# A nanobody against a Polaromonas ankyrin repeat protein

## The starting design

The starting design is a 122-residue nanobody (VHH) directed at an ankyrin repeat domain-containing protein from Polaromonas sp., possibly one domain of it.

Target: MDRAFNADSLPIVRALLASGANVNACDSNNDQLIHSVASFGDVELLTSVIAAGGNVNASNNYRVQPIQLAALWGKTAMLQALIAAGADIHTLALSGKQPIHNAAKSKSAEALKILIGAGSNVNAKDDDGRRPLDFALQSGTSEMVAVLRAAGAVTGAN

Starting nanobody: QVQLVESGGGLVQAGGSLRLSCAASGLPSNINVRGWFRQAPGKEREFVAAINSINFKAYADSVKGRFTISRDNSKNTQYLQMNSLKPEDTAVYYCAAGPPYYFGYDDGDVYWGQGTQVTVSS

Computed backbone of the complex, before any changes:
């Protein structure tokens, strides 16, 4: 399944940044512009937000950071750019999930490979004791399962 | 009880326009991303558009420039304005609502409408 996202927000975001708007303003879930960029934007926009003072490790009310959103949406270029910019690959959301759990839900084996290559723990448990392989077996692809098993992943049931 | 109810579908000539609406009720407060998906016969459901709580919008490449998503928070309703319709836009259109980090994937708290048929004749 190929999915392409094109955000029509890029000119608007560039205009806001040029006008001196506060890049760290947030909504009622404490989502900031950088969370929206990680989900719906591109690497050029990420670079602009960071240059304007955006926090690569900003947490919302769920303790979700931009890297978890890029991982969940399978946005591999964004994921690589966030890692290069110092995103915490081990960050914990309120559910105890780390970016590798989100990538295991993304249907993108490439997102998993990126996080594994960056040093993510393939056997990290969330608060329910579930590991990345548990998510890939439930709703992922055979390629994702193979990638995780090759890296030493096991199920959380044992 | 969560409900998402689509309306505004129908038959339209190629090049025409339709506006879909989706009235929501009972959504938990953490459900603040709205979207539209579509499914043509024999195909997987595909992403069309999404809008977040600060009006960031994303579109599938196939609809960019022709479709516009919007929302009216006072009516708890989201809209899809579909212009320059093509026969390949024929599908059942579903509205969706989800939390910021689960939207668009099959696990967790994504809510779906029943769907509304859009048929574009050549």
């Amino acid at each position: 399944m190929d999915r392409a996202f094109n955000a029509d927000s890029l000119p608007i975001v560039r205009a806001l940044l040029a006008s001196g708007a506060n890049v760290n303003a947030c909504d009622s879930n404490n989502d900031q512009l950088i969370h929206s960029v990680a989900s719906f934007g591109d690497v050029e926009l990420l670079t602009s937000v960071i240059a304007a003072g955006g926090n690569v490790n900003a947490s919302n009310n769920y303790r979700v950071q931009p890297i978890q959103l890029a991982a969940l949406w399978g946005k591999t270029a964004m994921l690589q750019a966030l890692i290069a910019a110092g995103a915490d690959i081990h960050t914990l959301a309120l559910s105890g999930k780390q970016p590798i759990h989100n990538a295991a839900k993304s249907k993108s084996a490439e997102a998993l490979k990126i996080l594994i290559g960056a040093g993510s723990n393939v056997n990290a448990k969330d608060d329910d004791g579930r590991r990345p392989l548990d998510f890939a077996l439930q709703s992922g692809t055979s390629e994702m399962v193979a990638v995780l098993r090759a890296a030493g992943a096991v199920t959380g049931a044992n | 009880q969560v409900q998402l109810v689509e309306s505004g579908g129908g038959l339209v000539q190629a090049g025409g326009s339709l506006r879909l609406s989706c009235a929501a009720s009972g959504l938990p407060s953490n459900i603040n991303v709205r979207g539209w998906f579509r499914q043509a016969p024999g195909k997987e459901r595909e992403f069309v558009a999404a809008i977040n709580s600060i009006n960031f919008k994303a579109y599938a490449d196939s609809v960019k420039g022709r479709f516009t998503i919007s929302r009216d928070n006072s009516k708890n309703t989201q809209y899809l304005q579909m212009n320059s319709l093509k026969p390949e836009d024929t599908a059942v259109y579903y509205c969706a609502a989800g939390p910021p980090y689960y939207f668009g994937y099959d696990d967790g708290d994504v809510y779906w409408g029943q769907g509304t048929q859009v048929t574009v004749s050549s």

Numbering is sequential along each chain, not by an antibody scheme. All structures and outcomes here are model predictions, untested by experiment.

In CDR2, binder Phe56 lies against a largely nonpolar helical patch of target Ser9, Val13, Leu33, Ser36, Val37 and Phe40, while binder Asn52 hydrogen-bonds to target Ser36. In CDR3, Pro100 rests on target Asp31, Tyr101 on target Tyr62, Val64 and Leu69, and Phe103 on target Trp73. Binder Asp107 forms a salt bridge with target Lys105.

Each trial mutates the nanobody and is compared with the incumbent, the best design so far.

## CDR3 and the target surface around Asp31

Trial 1 combines K57E, Y102V, Y105F and D107E, and predicted binding is about unchanged. The pose shifts, position 57 loses its backbone hydrogen bond to target Ser9, and Glu107 does not keep the salt bridge. Position 105 leaves target Leu72 and Ser106, while binder Ile54 settles against target Ser36. These losses have no evident net cost, but the incumbent stays.

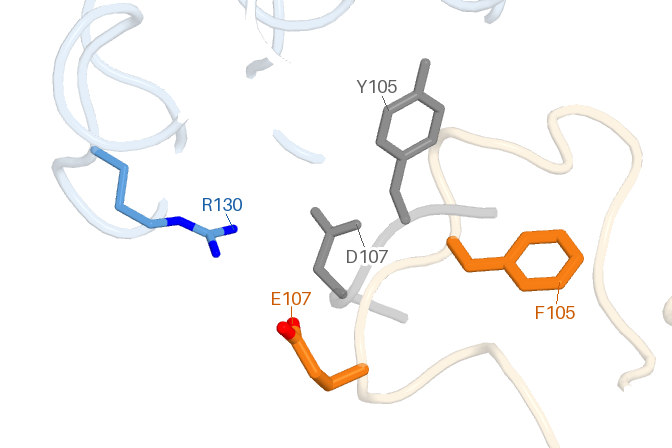
Y105F and D107E near target Arg130, with the old binder superposed on the new pose, old side chains gray, new ones orange and target residues blue. The close-ups each come from a single predicted structure, whose polar contacts are dashed; the discussion ignores those that don't recur across predictions.

Trial 2, P100S, gives a better predicted binder and a new incumbent. Serine only grazes target Asp31, where proline packed. The gains lie elsewhere: binder Asn32 hydrogen-bonds to Asp31, and framework Glu44 and Phe47 meet target Lys107 and Trp73, respectively. Removing proline's backbone constraint may let the nanobody seat differently.

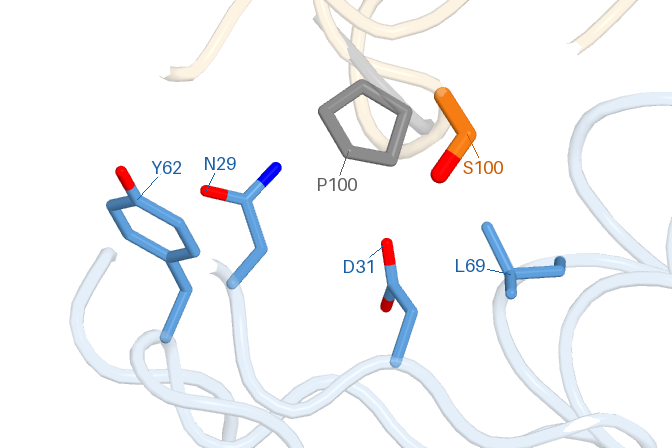
P100S with target Asn29, Asp31, Tyr62 and Leu69.

## CDR1 and the flanks of CDR2

Trial 3 makes Y59H, which is computed to be neutral and is not kept. Tyrosine lay against target Asn6, whereas histidine finds no lasting partner. Binder Lys64 also leaves Asn6, while binder Phe56 reaches target Leu45, possibly compensating.

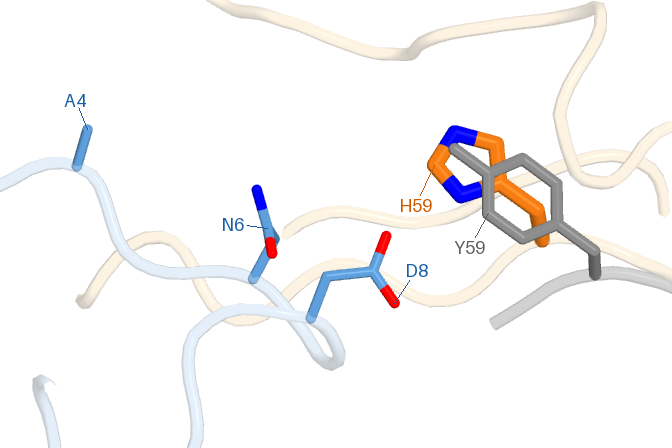
Y59H with target Ala4, Asn6 and Asp8.

With N32L in trial 4, the modelled interface deteriorates. Leucine lies against target Asp27 but cannot replace asparagine's hydrogen bond to Asp31. The pose moves, and binder Asn52, Phe56 and Tyr101 each lose some packing. This acidic loop probably suits a hydrogen-bond donor better than a hydrocarbon, and Asn32 stays.

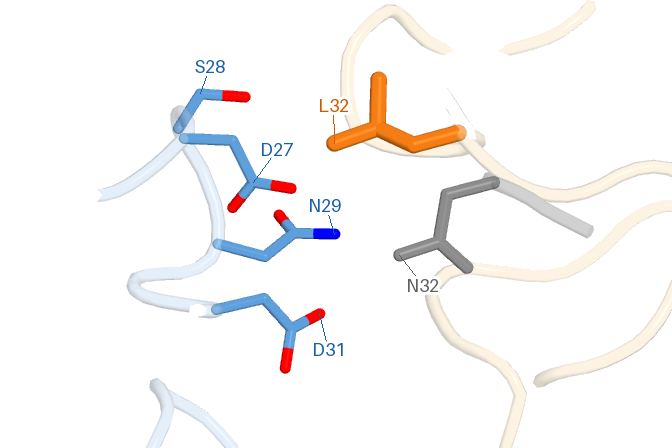
N32L with target Asp27, Ser28, Asn29 and Asp31.

I54L, in trial 5, is computed to be favorable and joins the incumbent. Both isomers only brush target Leu33 and Ser36. Binder Ser29 gains a backbone hydrogen bond to target Ser28 and binder Phe56 reaches target Gly41, but binder Tyr105 loses target Arg3 and binder Lys64 loses target Asn6. The contacts offer no clear explanation.

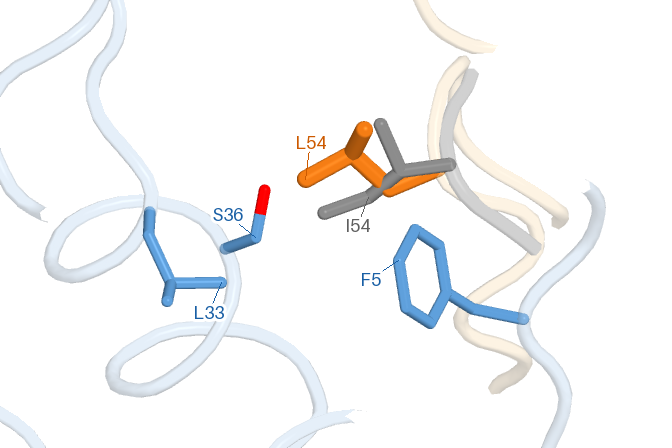
I54L with target Phe5, Leu33 and Ser36.

## CDR3 around target Tyr62

In trial 6, D109E leaves the modelled interface about as good as before and is dropped. Aspartate had no stable partner, and the longer glutamate just reaches target Tyr62, consistent with a peripheral position.

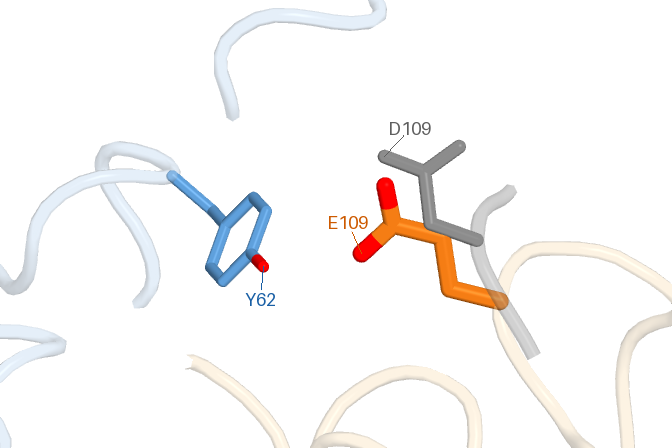
D109E with target Tyr62.

Trial 7 introduces Y101S, yielding a poorer predicted binder. Tyrosine packed against target Val64 and Ala93 and hydrogen-bonded to target Asn102. Serine keeps Val64 and bonds to target Asn60, but that apparently cannot replace the ring's reach and surface. Tyr101 is retained.

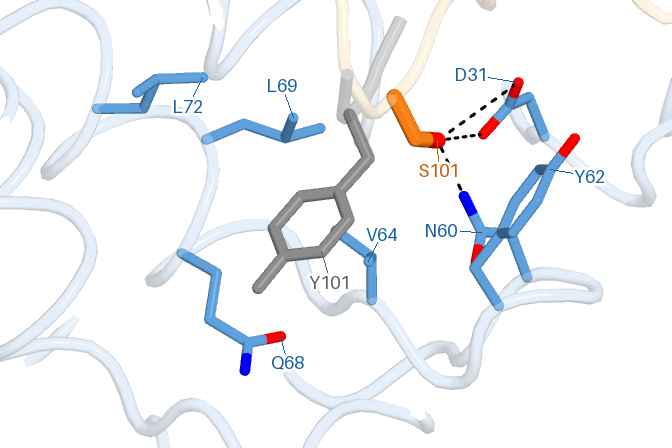
Y101S with target Asn60, Tyr62, Val64 and Leu69.

P99V follows in trial 8 and is computed to be unfavorable. Both residues lie against target Tyr62, and binder Tyr101 even gains a hydrogen bond to target Ser95, so contacts do not explain the decline. Pro99, which stays, may help shape the loop.

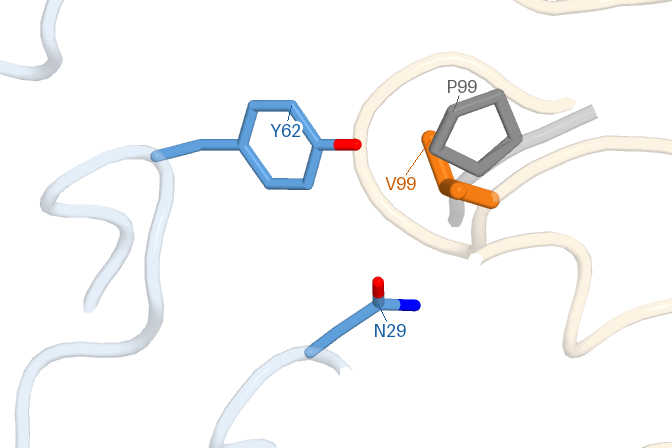
P99V with target Asn29 and Tyr62.

## CDR2 and CDR3 along the target helices

Trial 9 brings together N55G, S100M, Y102S and Y105F, and the modelled interface improves. All four enter the incumbent. Ser100 had come to hydrogen-bond to target Asp31; methionine instead stretches across target Asp31, His35, Ser36, Ser39, Phe40 and Leu69. Phe105 lacks tyrosine's hydrogen bond to the target Lys105 backbone but adds packing on target Arg3. Ser102 gives up target Tyr62, and position 55 remains marginal. Methionine's flexible, nonpolar chain is a plausible contributor, though this trial cannot assign credit.

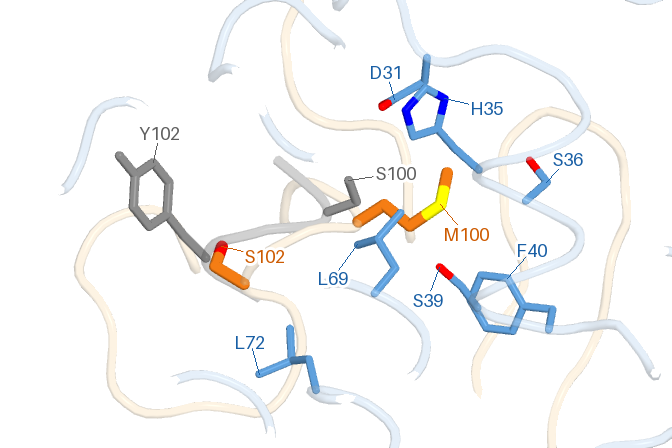
S100M and Y102S with target Asp31, His35, Ser36, Ser39, Phe40, Leu69 and Leu72.

Trial 10 tests Y59H on this incumbent, with no appreciable change in predicted binding. Tyrosine had a main-chain hydrogen bond with target Ala4 and packed on Asn6; histidine only skims both. These contacts seem dispensable, though Tyr59 stays.

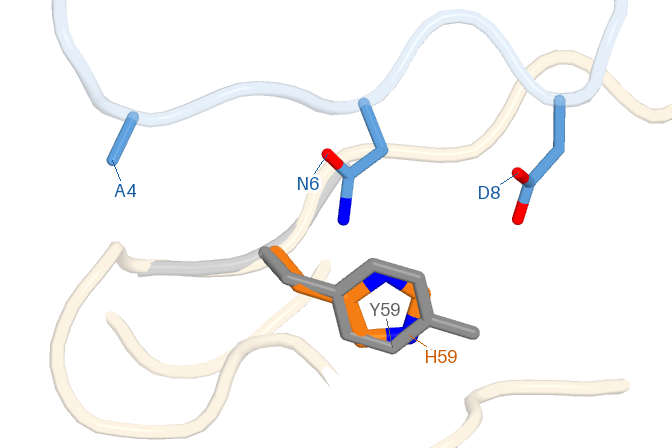
Y59H with target Ala4, Asn6 and Asp8.

F56Y, in trial 11, makes a far poorer predicted binder and is discarded. The ring keeps target Ser9, Val13 and Ser36 but loses Leu33, Val37 and Phe40. The added hydroxyl probably finds neither room nor a good polar partner in this patch, displacing the ring.

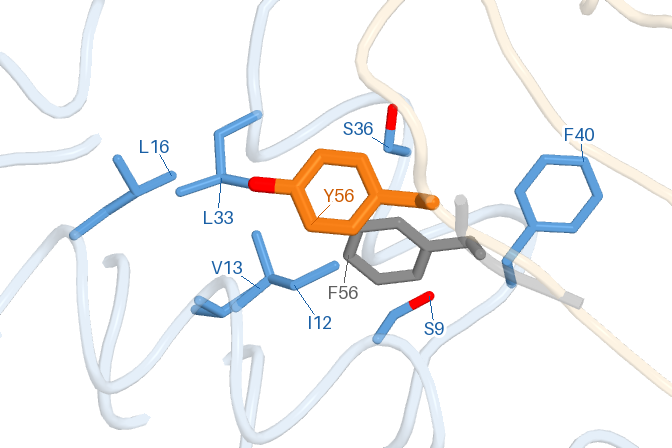
F56Y with target Ser9, Val13, Leu33, Ser36 and Phe40.

In trial 12, G55R is computed to make little difference and is not adopted. Glycine grazed target Ile12, and arginine grazes Ser9. Tolerance of such different sizes suggests that this position faces solvent.

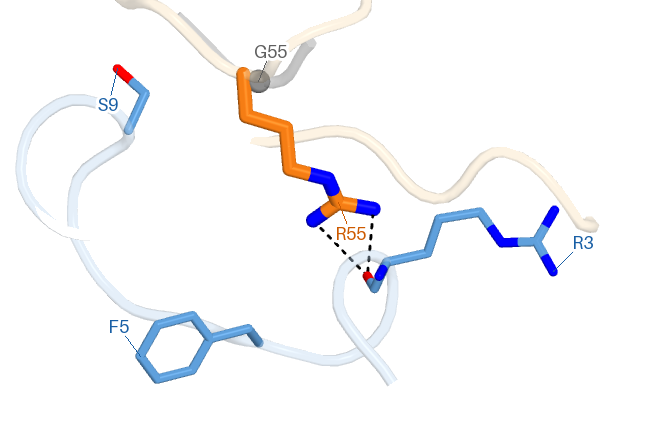
G55R with target Arg3, Phe5 and Ser9.

Trial 13 restores tyrosine with F105Y, and predicted binding holds level, so the incumbent stands. Phenylalanine lay on target Arg3, Leu72 and Lys105, while tyrosine merely brushes Met1. This suggests that Y105F was not the main source of the gain in trial 9.

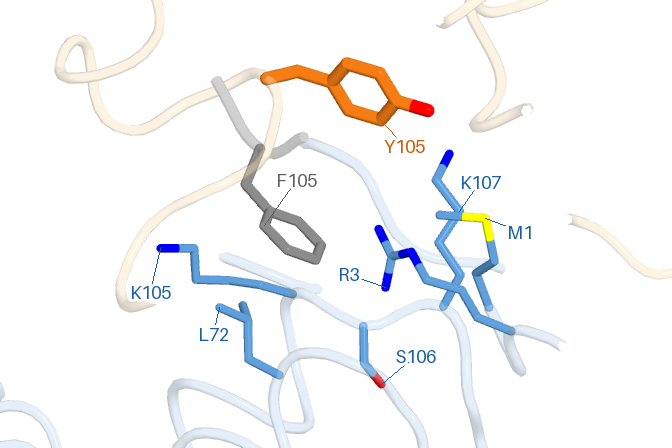
F105Y with target Met1, Arg3, Leu72 and Lys105.

## Across the loops

Trial 14 combines N30L, M100N, F103I and F105Y, and the modelled interface deteriorates sharply. Leu30 loses the hydrogen bonds to target Asn29 and Tyr62. Asn100 bonds to target Ser39 and keeps Leu69, but covers much less surface than methionine. Ile103 still meets target Trp73. The losses at 30 and 100 are plausible causes, although neither is isolated, and the set is dropped.

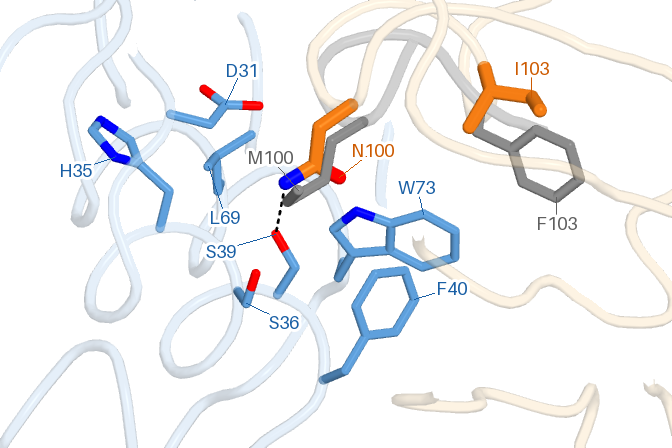
M100N and F103I with target Asp31, Ser39, Phe40, Leu69 and Trp73.

N52F, A58E, Y59M and Y101L, together in trial 15, are computed to be strongly unfavorable and are discarded. No reliable pose emerges, so new contacts cannot be read. In the incumbent, Asn52 bonds to target Ser36, Ala58 lies against target Phe5 and Phe40, and Tyr101 covers target Tyr62 and Val64. Bulk at 52 or charge at 58 could disrupt that fit, but no single mutation can be blamed.

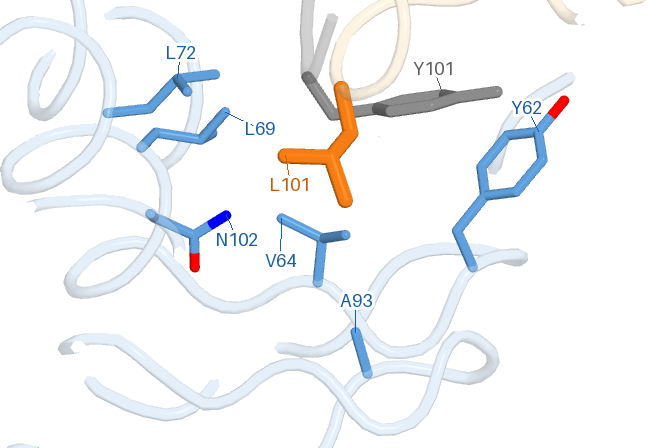
Y101L with target Tyr62, Val64, Leu69 and Leu72.

Trial 16 makes M100S, F103Y, G104P and D107E, producing a poorer predicted binder. Ser100 trades methionine's broad packing for a hydrogen bond to target Asp31. Tyr103 and Pro104 both meet target Trp73, and Glu107 keeps the salt bridge, but binder Phe105 loses target Arg3 and Leu72, and binder Ala58 loses target Phe5. The result fits a role for Met100 without proving it.

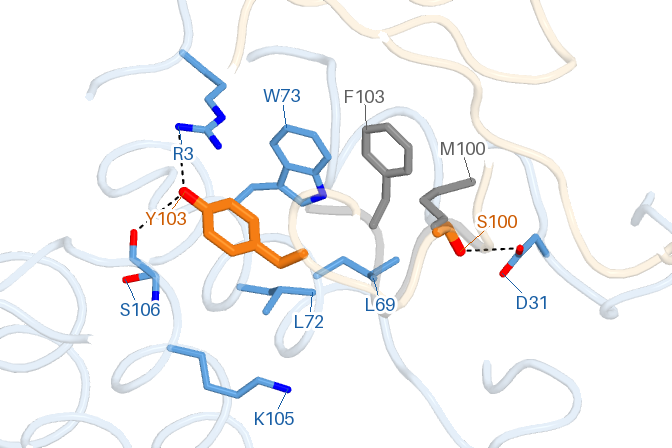
M100S and F103Y with target Asp31, Leu69, Leu72 and Trp73.

## What the target wants

The best design is the incumbent from trial 9, carrying I54L, N55G, P100M, Y102S and Y105F. It is a far better predicted binder than the start, with a confidently modelled interface.

Final nanobody: QVQLVESGGGLVQAGGSLRLSCAASGLPSNINVRGWFRQAPGKEREFVAAINSLGFKAYADSVKGRFTISRDNSKNTQYLQMNSLKPEDTAVYYCAAGPMYSFGFDDGDVYWGQGTQVTVSS

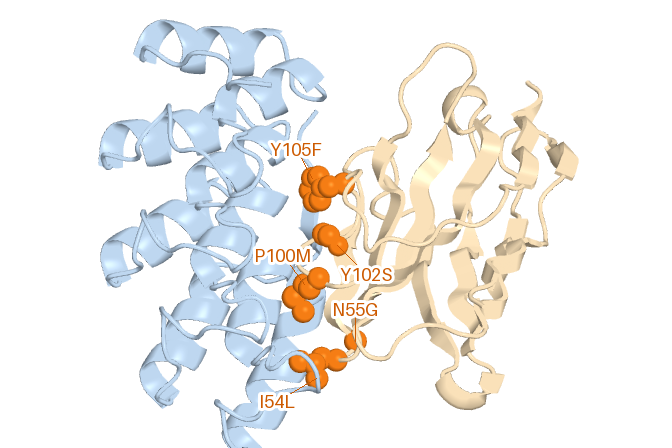
The final complex, with the target pale blue, the binder pale orange and side chains that differ from the start as orange spheres.

The predictions favor nonpolar coverage of the target helices around Ser36 and Phe40. Binder position 56 wants phenylalanine, and a long nonpolar side chain such as methionine appears to suit 100, though that evidence comes from combined mutations. Alongside them, the models favor tyrosine at 101 near target Val64, proline at 99, leucine at 54, and a donor such as asparagine at 32 for target Asp31. Asn30, Asn52, Ala58 and Phe103 also contact the target, but are never mutated alone.

Binder positions 55, 59, 105 and 109 tolerate the single substitutions tried. The predictions argue against adding a hydroxyl at 56, shrinking 101 to serine, putting valine at 99, or placing a hydrophobic side chain at 32 against the target's acidic loop.